The site on 50S ribosomal protein L7ae from Synergistales poses a mixed chemical problem. A helix presents proline and aliphatic side chains, a neighbouring strand adds a tryptophan, and charged residues lie close by. A binder has to cover the nonpolar surface while accommodating the polar groups around it.

Target sequence: MPLNELASRDRITGCNSVLRMLRAGKVSKIFLSREADPLVLAEIIKEAQKNAIPIEWTEKSLQLGRACAISRKTAAAGLLKK

Starting minibinder, 86 residues: SNVHESDKEFTALKLAAAEVVSLLRKKKYGEIEGVLSDLGSKMSAKKMKAAVRAMMALALKNGISRKTVEREVKRAGEKVLAKMPN

Backbone model:
Amino acid sequence: MPLNELASRDRITGCNSVLRMLRAGKVSKIFLSREADPLVLAEIIKEAQKNAIPIEWTEKSLQLGRACAISRKTAAAGLLKK
Amino acid sequence: SNVHESDKEFTALKLAAAEVVSLLRKKKYGEIEGVLSDLGSKMSAKKMKAAVRAMMALALKNGISRKTVEREVKRAGEKVLAKMPN
Repeated sequence: MPLNELASRDRITGCNSVLRMLRAGKVSKIFLSREADPLVLAEIIKEAQKNAIPIEWTEKSLQLGRACAISRKTAAAGLLKK
Repeated sequence: SNVHESDKEFTALKLAAAEVVSLLRKKKYGEIEGVLSDLGSKMSAKKMKAAVRAMMALALKNGISRKTVEREVKRAGEKVLAKMPN
């Protein structure tokens, strides 16, 4: 299951949290929704590429939200470094 | 695999689309063709045609007038497409 990594206790959810942790150098991998607005995702993508952080794309924001154990859509999630 | 290439093309499309809308908002129209040319180098002409349509739709959704979108995005896209194989 490609999203089973998000069952980790070290997951973060939401664009603001993901961007903040990326800038802090604390992220090992991110997950982004293919249906999310490019304007919302662009800064996250740039920051992830700058730091060579792997990006996994998911088809739907609701799928990503459910993988993070929330009942609503989310555009971004991540795994923190150990 | 096809999934791997699709992800790279999708990442490039998302970045280019955001940049095009940013350039339109700043009225930096002359830079748009370069962004589209760079994107086109990373995908087929068929996919590039769809990408230009998606960028036009995004720009309209973000308040850019249809006249401006057609003048600055559609025409730049046509120039880039005309230079691509196929």

The binder docks mainly through helix 1, with help from the preceding loop and from helix 3. All structures and changes in binding here come from computation, not measurement. Each mutant is compared with the parent sequence, meaning the best design up to that point.

## Mutant 1: L58I

L58I comes out level with the parent sequence in the prediction. Either isomer at this helix 3 position rests on target Pro38. Binder Asn62 gains a hydrogen bond to target Asp37, without a net benefit, so leucine stays.

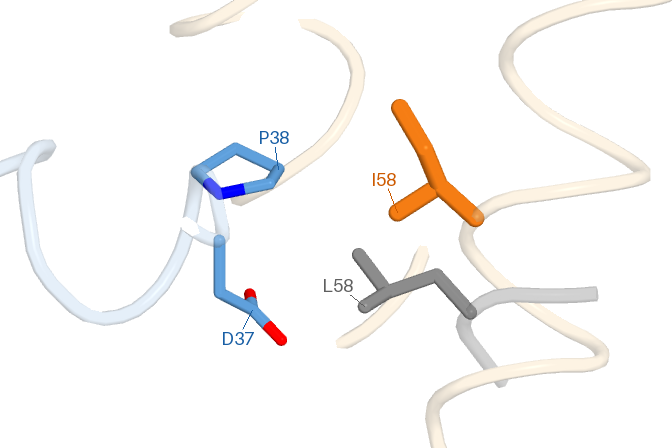
L58I beside target Asp37 and Pro38, with the old side chain gray, the new one orange and target residues blue. The close-ups each come from a single predicted structure, whose polar contacts are dashed; some don't hold up in repeat predictions, and the text doesn't count them.

## Mutant 2: D7Y

The prediction puts D7Y neither ahead nor behind. In helix 1, aspartate forms a salt bridge with target Arg34 and touches target Trp57, whereas tyrosine lies against target Glu56 and Trp57. The added packing may offset the lost charge pair.

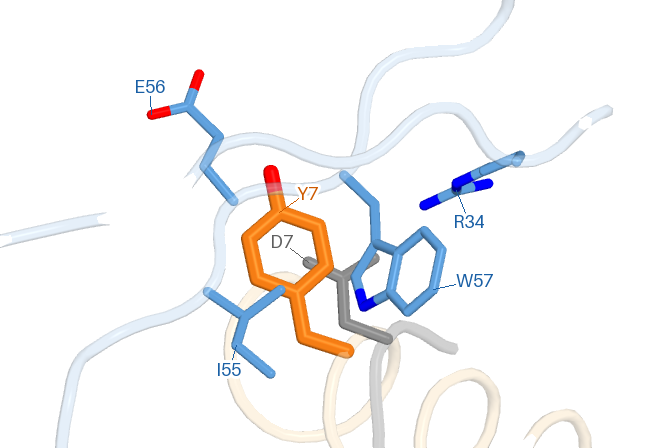
D7Y with target Arg34, Ile55, Glu56 and Trp57.

## Mutant 3: S6D

S6D ties with the parent sequence. The loop serine hydrogen-bonds to target Arg34, while aspartate finds no lasting partner, which suggests that this bond is dispensable.

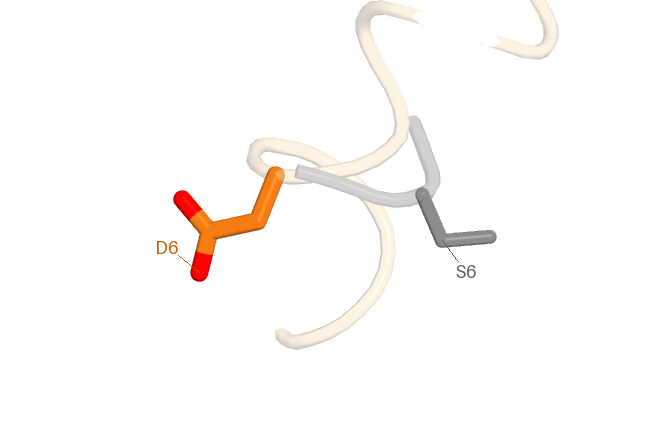
S6D, with the old binder overlaid on the new pose.

## Mutant 4: A18Y

Predicted binding is about unchanged by A18Y. The helix 1 alanine touches target Pro38 and Leu39. Tyrosine keeps the latter and trades the proline for target Ala42 and Lys46, apparently an even exchange.

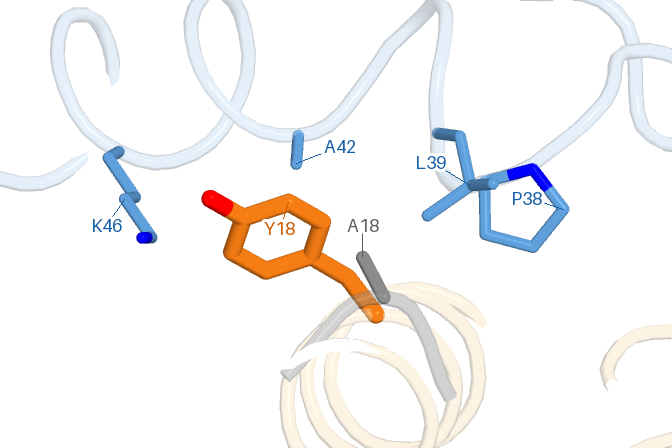
A18Y with target Pro38, Leu39, Ala42 and Lys46.

## Mutant 5: K26N

K26N also comes out even. Neither residue at this helix 1 position holds a contact with the target, so removing the charge probably matters little to the interface.

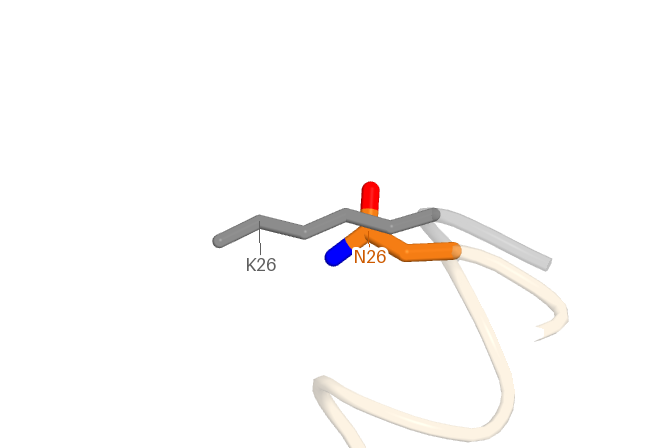
The K26N replacement on the binder.

## Mutant 6: A50E

With A50E, the prediction hardly moves. The replacement adds a negative charge to helix 3, at a position where neither side chain engages the target.

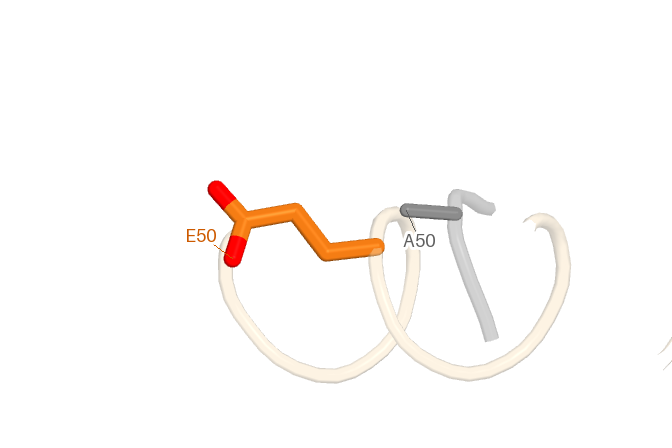
The A50E replacement on the binder.

## Mutant 7: A18M

A18M comes out behind in the prediction. Alanine sits against target Pro38 and Leu39, but the methionine mutant cannot be placed reliably on the target. Bulk alone is a poor explanation, since the larger tyrosine is tolerated, and the cause remains unclear.

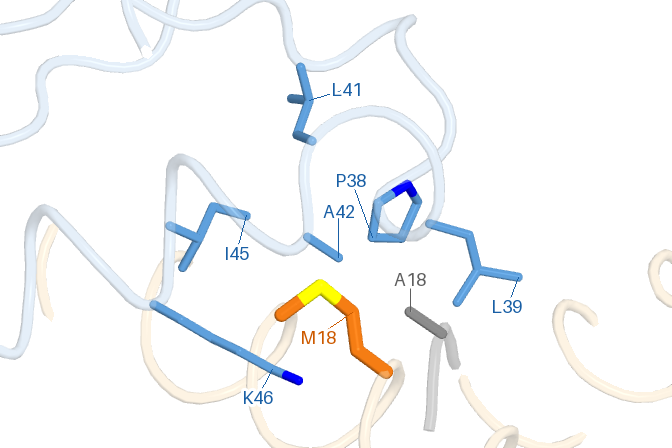
A18M with target Pro38, Leu39, Ala42 and neighbouring residues.

## Mutant 8: E5Y

E5Y comes out ahead in the prediction and becomes the parent sequence. The loop glutamate has no stable target contact, whereas tyrosine hydrogen-bonds through its own backbone to target Arg34. Binder Asp7 also gains a hydrogen bond to the backbone of target Trp57. Neither bond uses the new ring, so the replacement may work by changing how the loop sits.

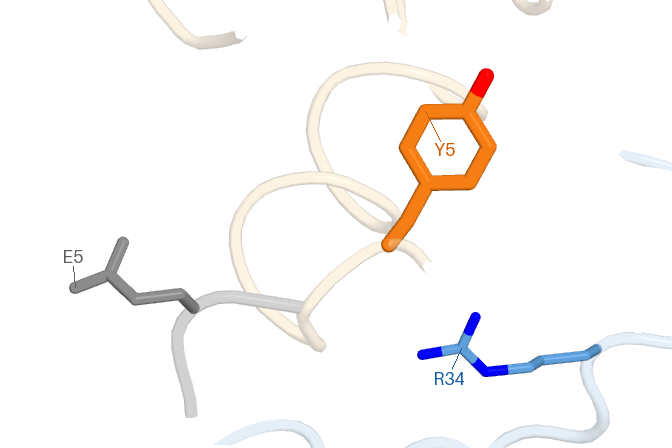
E5Y near target Arg34, with the old binder overlaid on the new pose.

## Mutant 9: T11Y

The prediction leaves T11Y far behind. The helix 1 threonine hydrogen-bonds to target Trp57, and with tyrosine no trustworthy docking arrangement emerges. A plausible reading is that a large ring cannot fit where the short hydroxyl side chain meets the target.

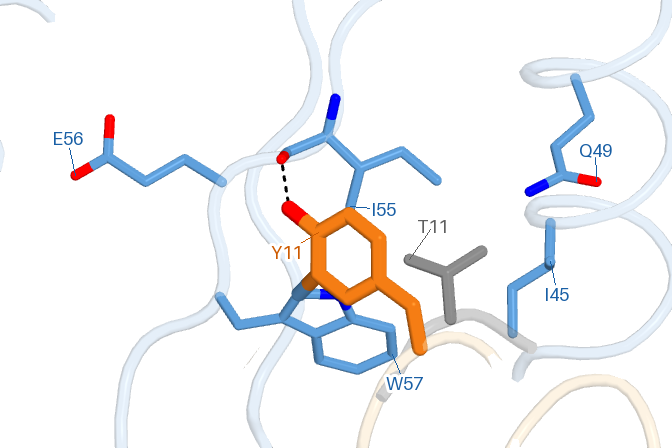
T11Y with target Ile45, Gln49, Ile55, Glu56 and Trp57.

## Mutant 10: D7E

D7E falls behind the parent sequence. Glutamate still touches target Trp57 and bonds to its backbone, but loses the salt bridge to target Arg34 and the bond from its own backbone to the tryptophan. The extra methylene may disturb the local geometry. The salt bridge alone is unlikely to account for this, because D7Y gives it up without penalty.

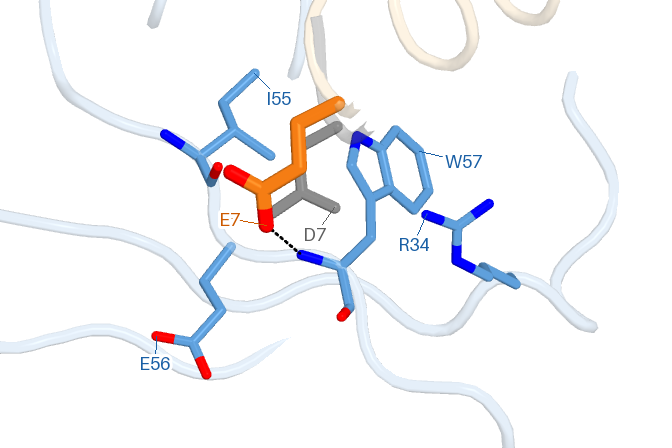
D7E with target Arg34, Ile55, Glu56 and Trp57.

## Mutant 11: A17M

A17M moves ahead in the prediction and is carried forward alongside E5Y. Both residues at this helix 1 position contact target Pro38. With no new partner to explain the gain, one possibility is that the longer, flexible methionine covers the proline ring more fully.

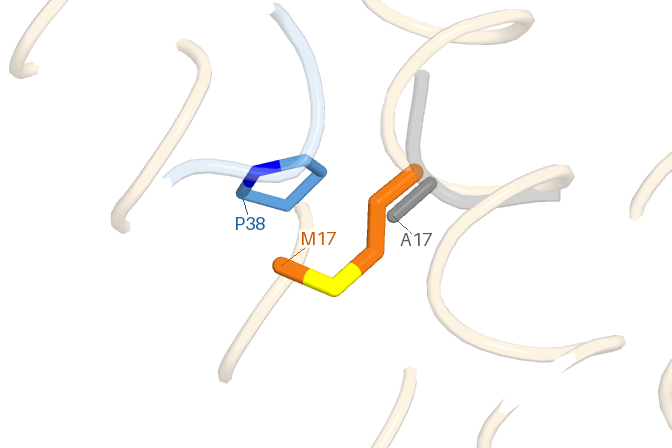
A17M beside target Pro38.

## Mutant 12: K14V

In the prediction K14V comes out ahead, so it joins the parent sequence. The helix 1 lysine hydrogen-bonds to the backbone of target Arg34 and Ala36 and lies against target Pro38 and Trp57. Valine keeps only the proline contact and adds target Leu41, Ala42 and Ile45. A compact hydrophobic group probably suits this patch better than an amine that is costly to take out of water.

Other contacts shift too: binder Thr11, Leu15 and Leu58 pick up target Ile45, Ala42 and Leu39, respectively. Binder Asp7 loses its bond to the backbone of target Trp57, and binder Ala18 leaves target Pro38.

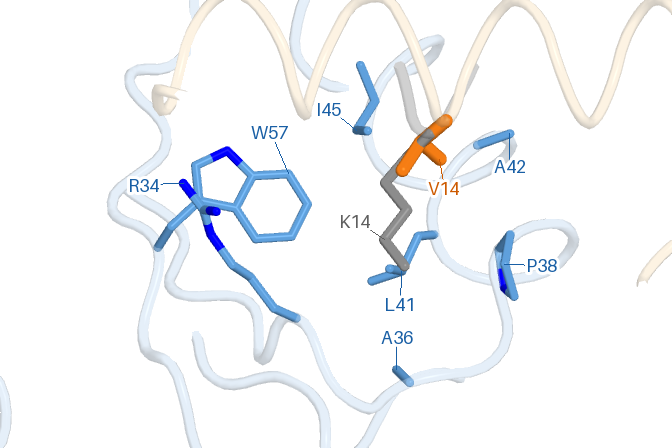
K14V with target Arg34, Ala36, Pro38, Leu41, Ala42, Ile45 and Trp57.

## Mutant 13: F10R

F10R ends up behind in the prediction. Both side chains reach from helix 1 to target Arg34 and Trp57, but arginine brings a positive charge close to the target's own arginine. Repulsion is the likely cost, whereas a neutral aromatic ring is a good neighbour for both guanidinium and indole groups.

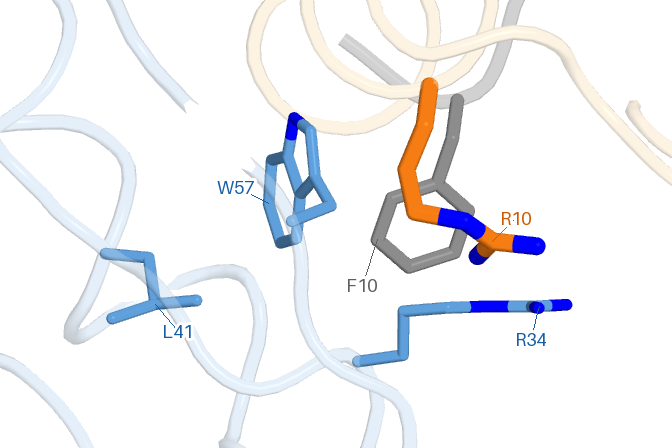
F10R with target Arg34, Leu41 and Trp57.

## Mutant 14: L58V

L58V draws level with the parent sequence. Leucine now spans target Pro38 and Leu39, while the shorter valine reaches only the proline. Binder Asn62 comes into contact with target Leu39, perhaps making up the difference.

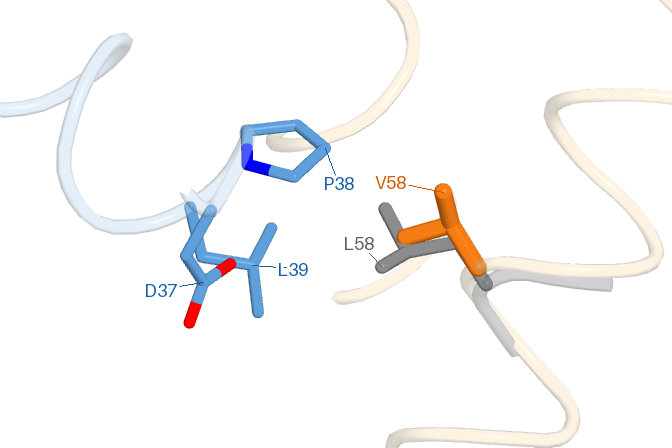
L58V with target Asp37, Pro38 and Leu39.

## Mutant 15: L15F

Little separates L15F from the parent sequence in the prediction. Phenylalanine keeps this helix 1 position's contacts with target Ala42, Ile45 and Lys46 and adds target Gln49. The backbone of binder Ser6 bonds to target Arg34, and binder Phe10 reaches target Leu41. However, binder Thr11 loses both target Ile45 and its bond to target Trp57, so the changes may cancel.

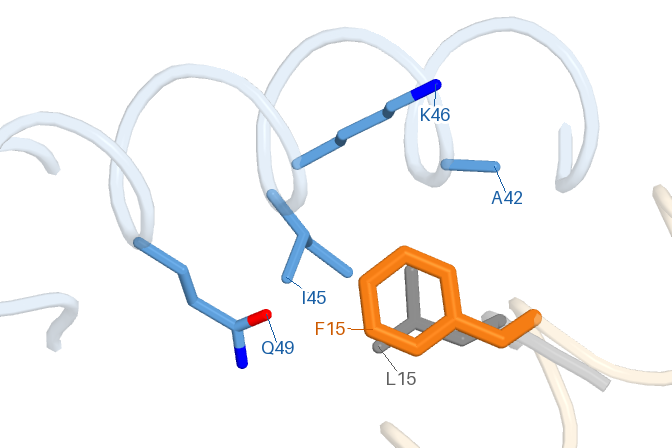
L15F with target Ala42, Ile45, Lys46 and Gln49.

## Mutant 16: Y5E

Restoring glutamate with Y5E puts the design behind in the prediction. The loop's backbone hydrogen bond to target Arg34 disappears, mirroring E5Y. Tyrosine thus appears to keep its value with binder Met17 and Val14 in place.

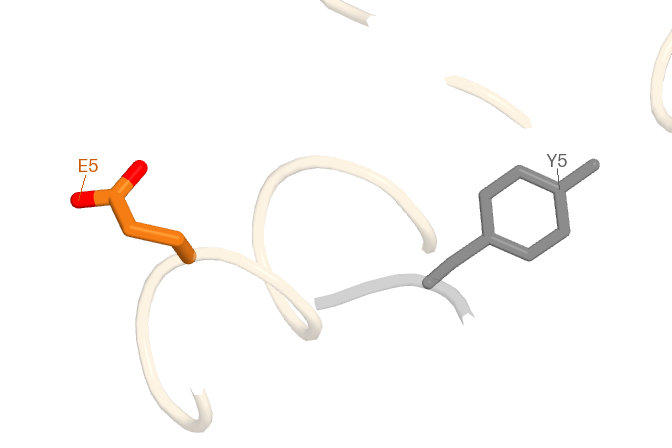
Y5E, with the old binder overlaid on the new pose.

## Mutant 17: D7E

Tried on the parent sequence that now carries A17M and K14V, D7E comes out about even. Glutamate again keeps target Trp57 and loses the salt bridge to target Arg34, while binder Thr11 loses its hydrogen bond to the tryptophan. Aspartate here already lacks its earlier hydrogen bonds to target Trp57, so there may be less to disturb.

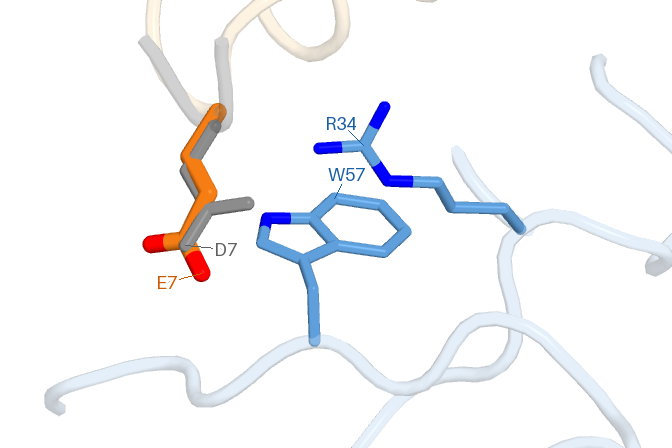
D7E with target Arg34 and Trp57.

## Mutant 18: K8E

K8E makes no appreciable difference to predicted binding. Although this helix 1 position lies next to interface residues, neither side chain has a persistent target partner, which probably explains why the charge can be reversed.

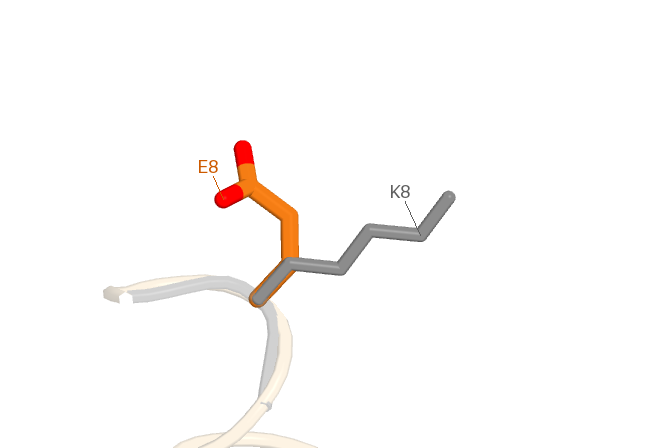
The K8E replacement on the binder.

## Mutant 19: Y5F

Y5F keeps pace with the parent sequence, which retains tyrosine. Phenylalanine makes the same backbone hydrogen bond to target Arg34, suggesting that the phenolic hydroxyl is unnecessary.

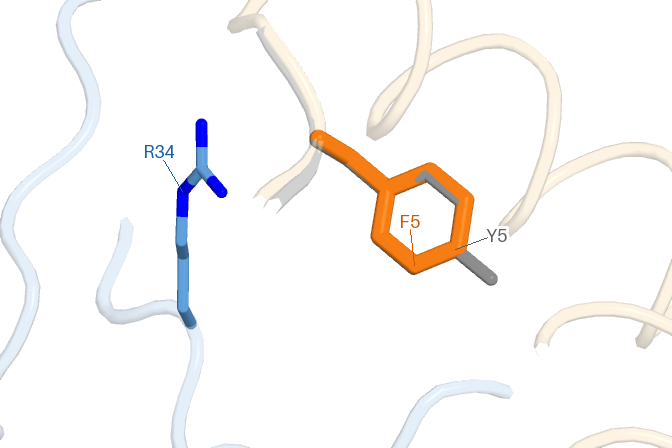
Y5F near target Arg34.

## What the predictions favor

The best design overall is E5Y/K14V/A17M, which comes out far ahead of the start in the prediction and has a confidently modelled interface.

Final sequence: SNVHYSDKEFTALVLAMAEVVSLLRKKKYGEIEGVLSDLGSKMSAKKMKAAVRAMMALALKNGISRKTVEREVKRAGEKVLAKMPN

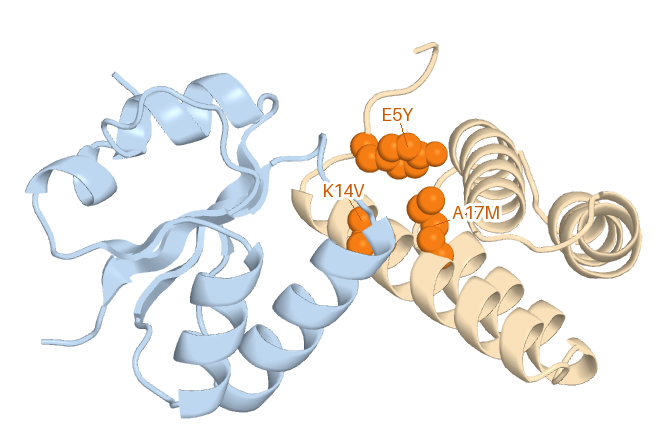
The whole final complex, with the target pale blue, the binder pale orange and the E5Y/K14V/A17M side chains as orange spheres.

The predictions favor nonpolar coverage of the target helix from Pro38 to Ile45. On the binder, that means compact valine at 14, methionine at 17 and leucine or phenylalanine at 15. Binder Val21 and an aliphatic residue at 58 complete the cover over target Leu39 and Pro38.

Around target Arg34 and Trp57, the favored binder has an aromatic residue at 5, phenylalanine at 10 and a small threonine at 11. Aspartate is a safe choice at 7, although its salt bridge appears negotiable. Binder positions 6, 8, 26 and 50 tolerate the charge changes tried.

The replacements predicted to weaken binding are tyrosine at 11 above all, then arginine at 10, glutamate at 5, methionine at 18 and, depending on the surrounding sequence, glutamate at 7.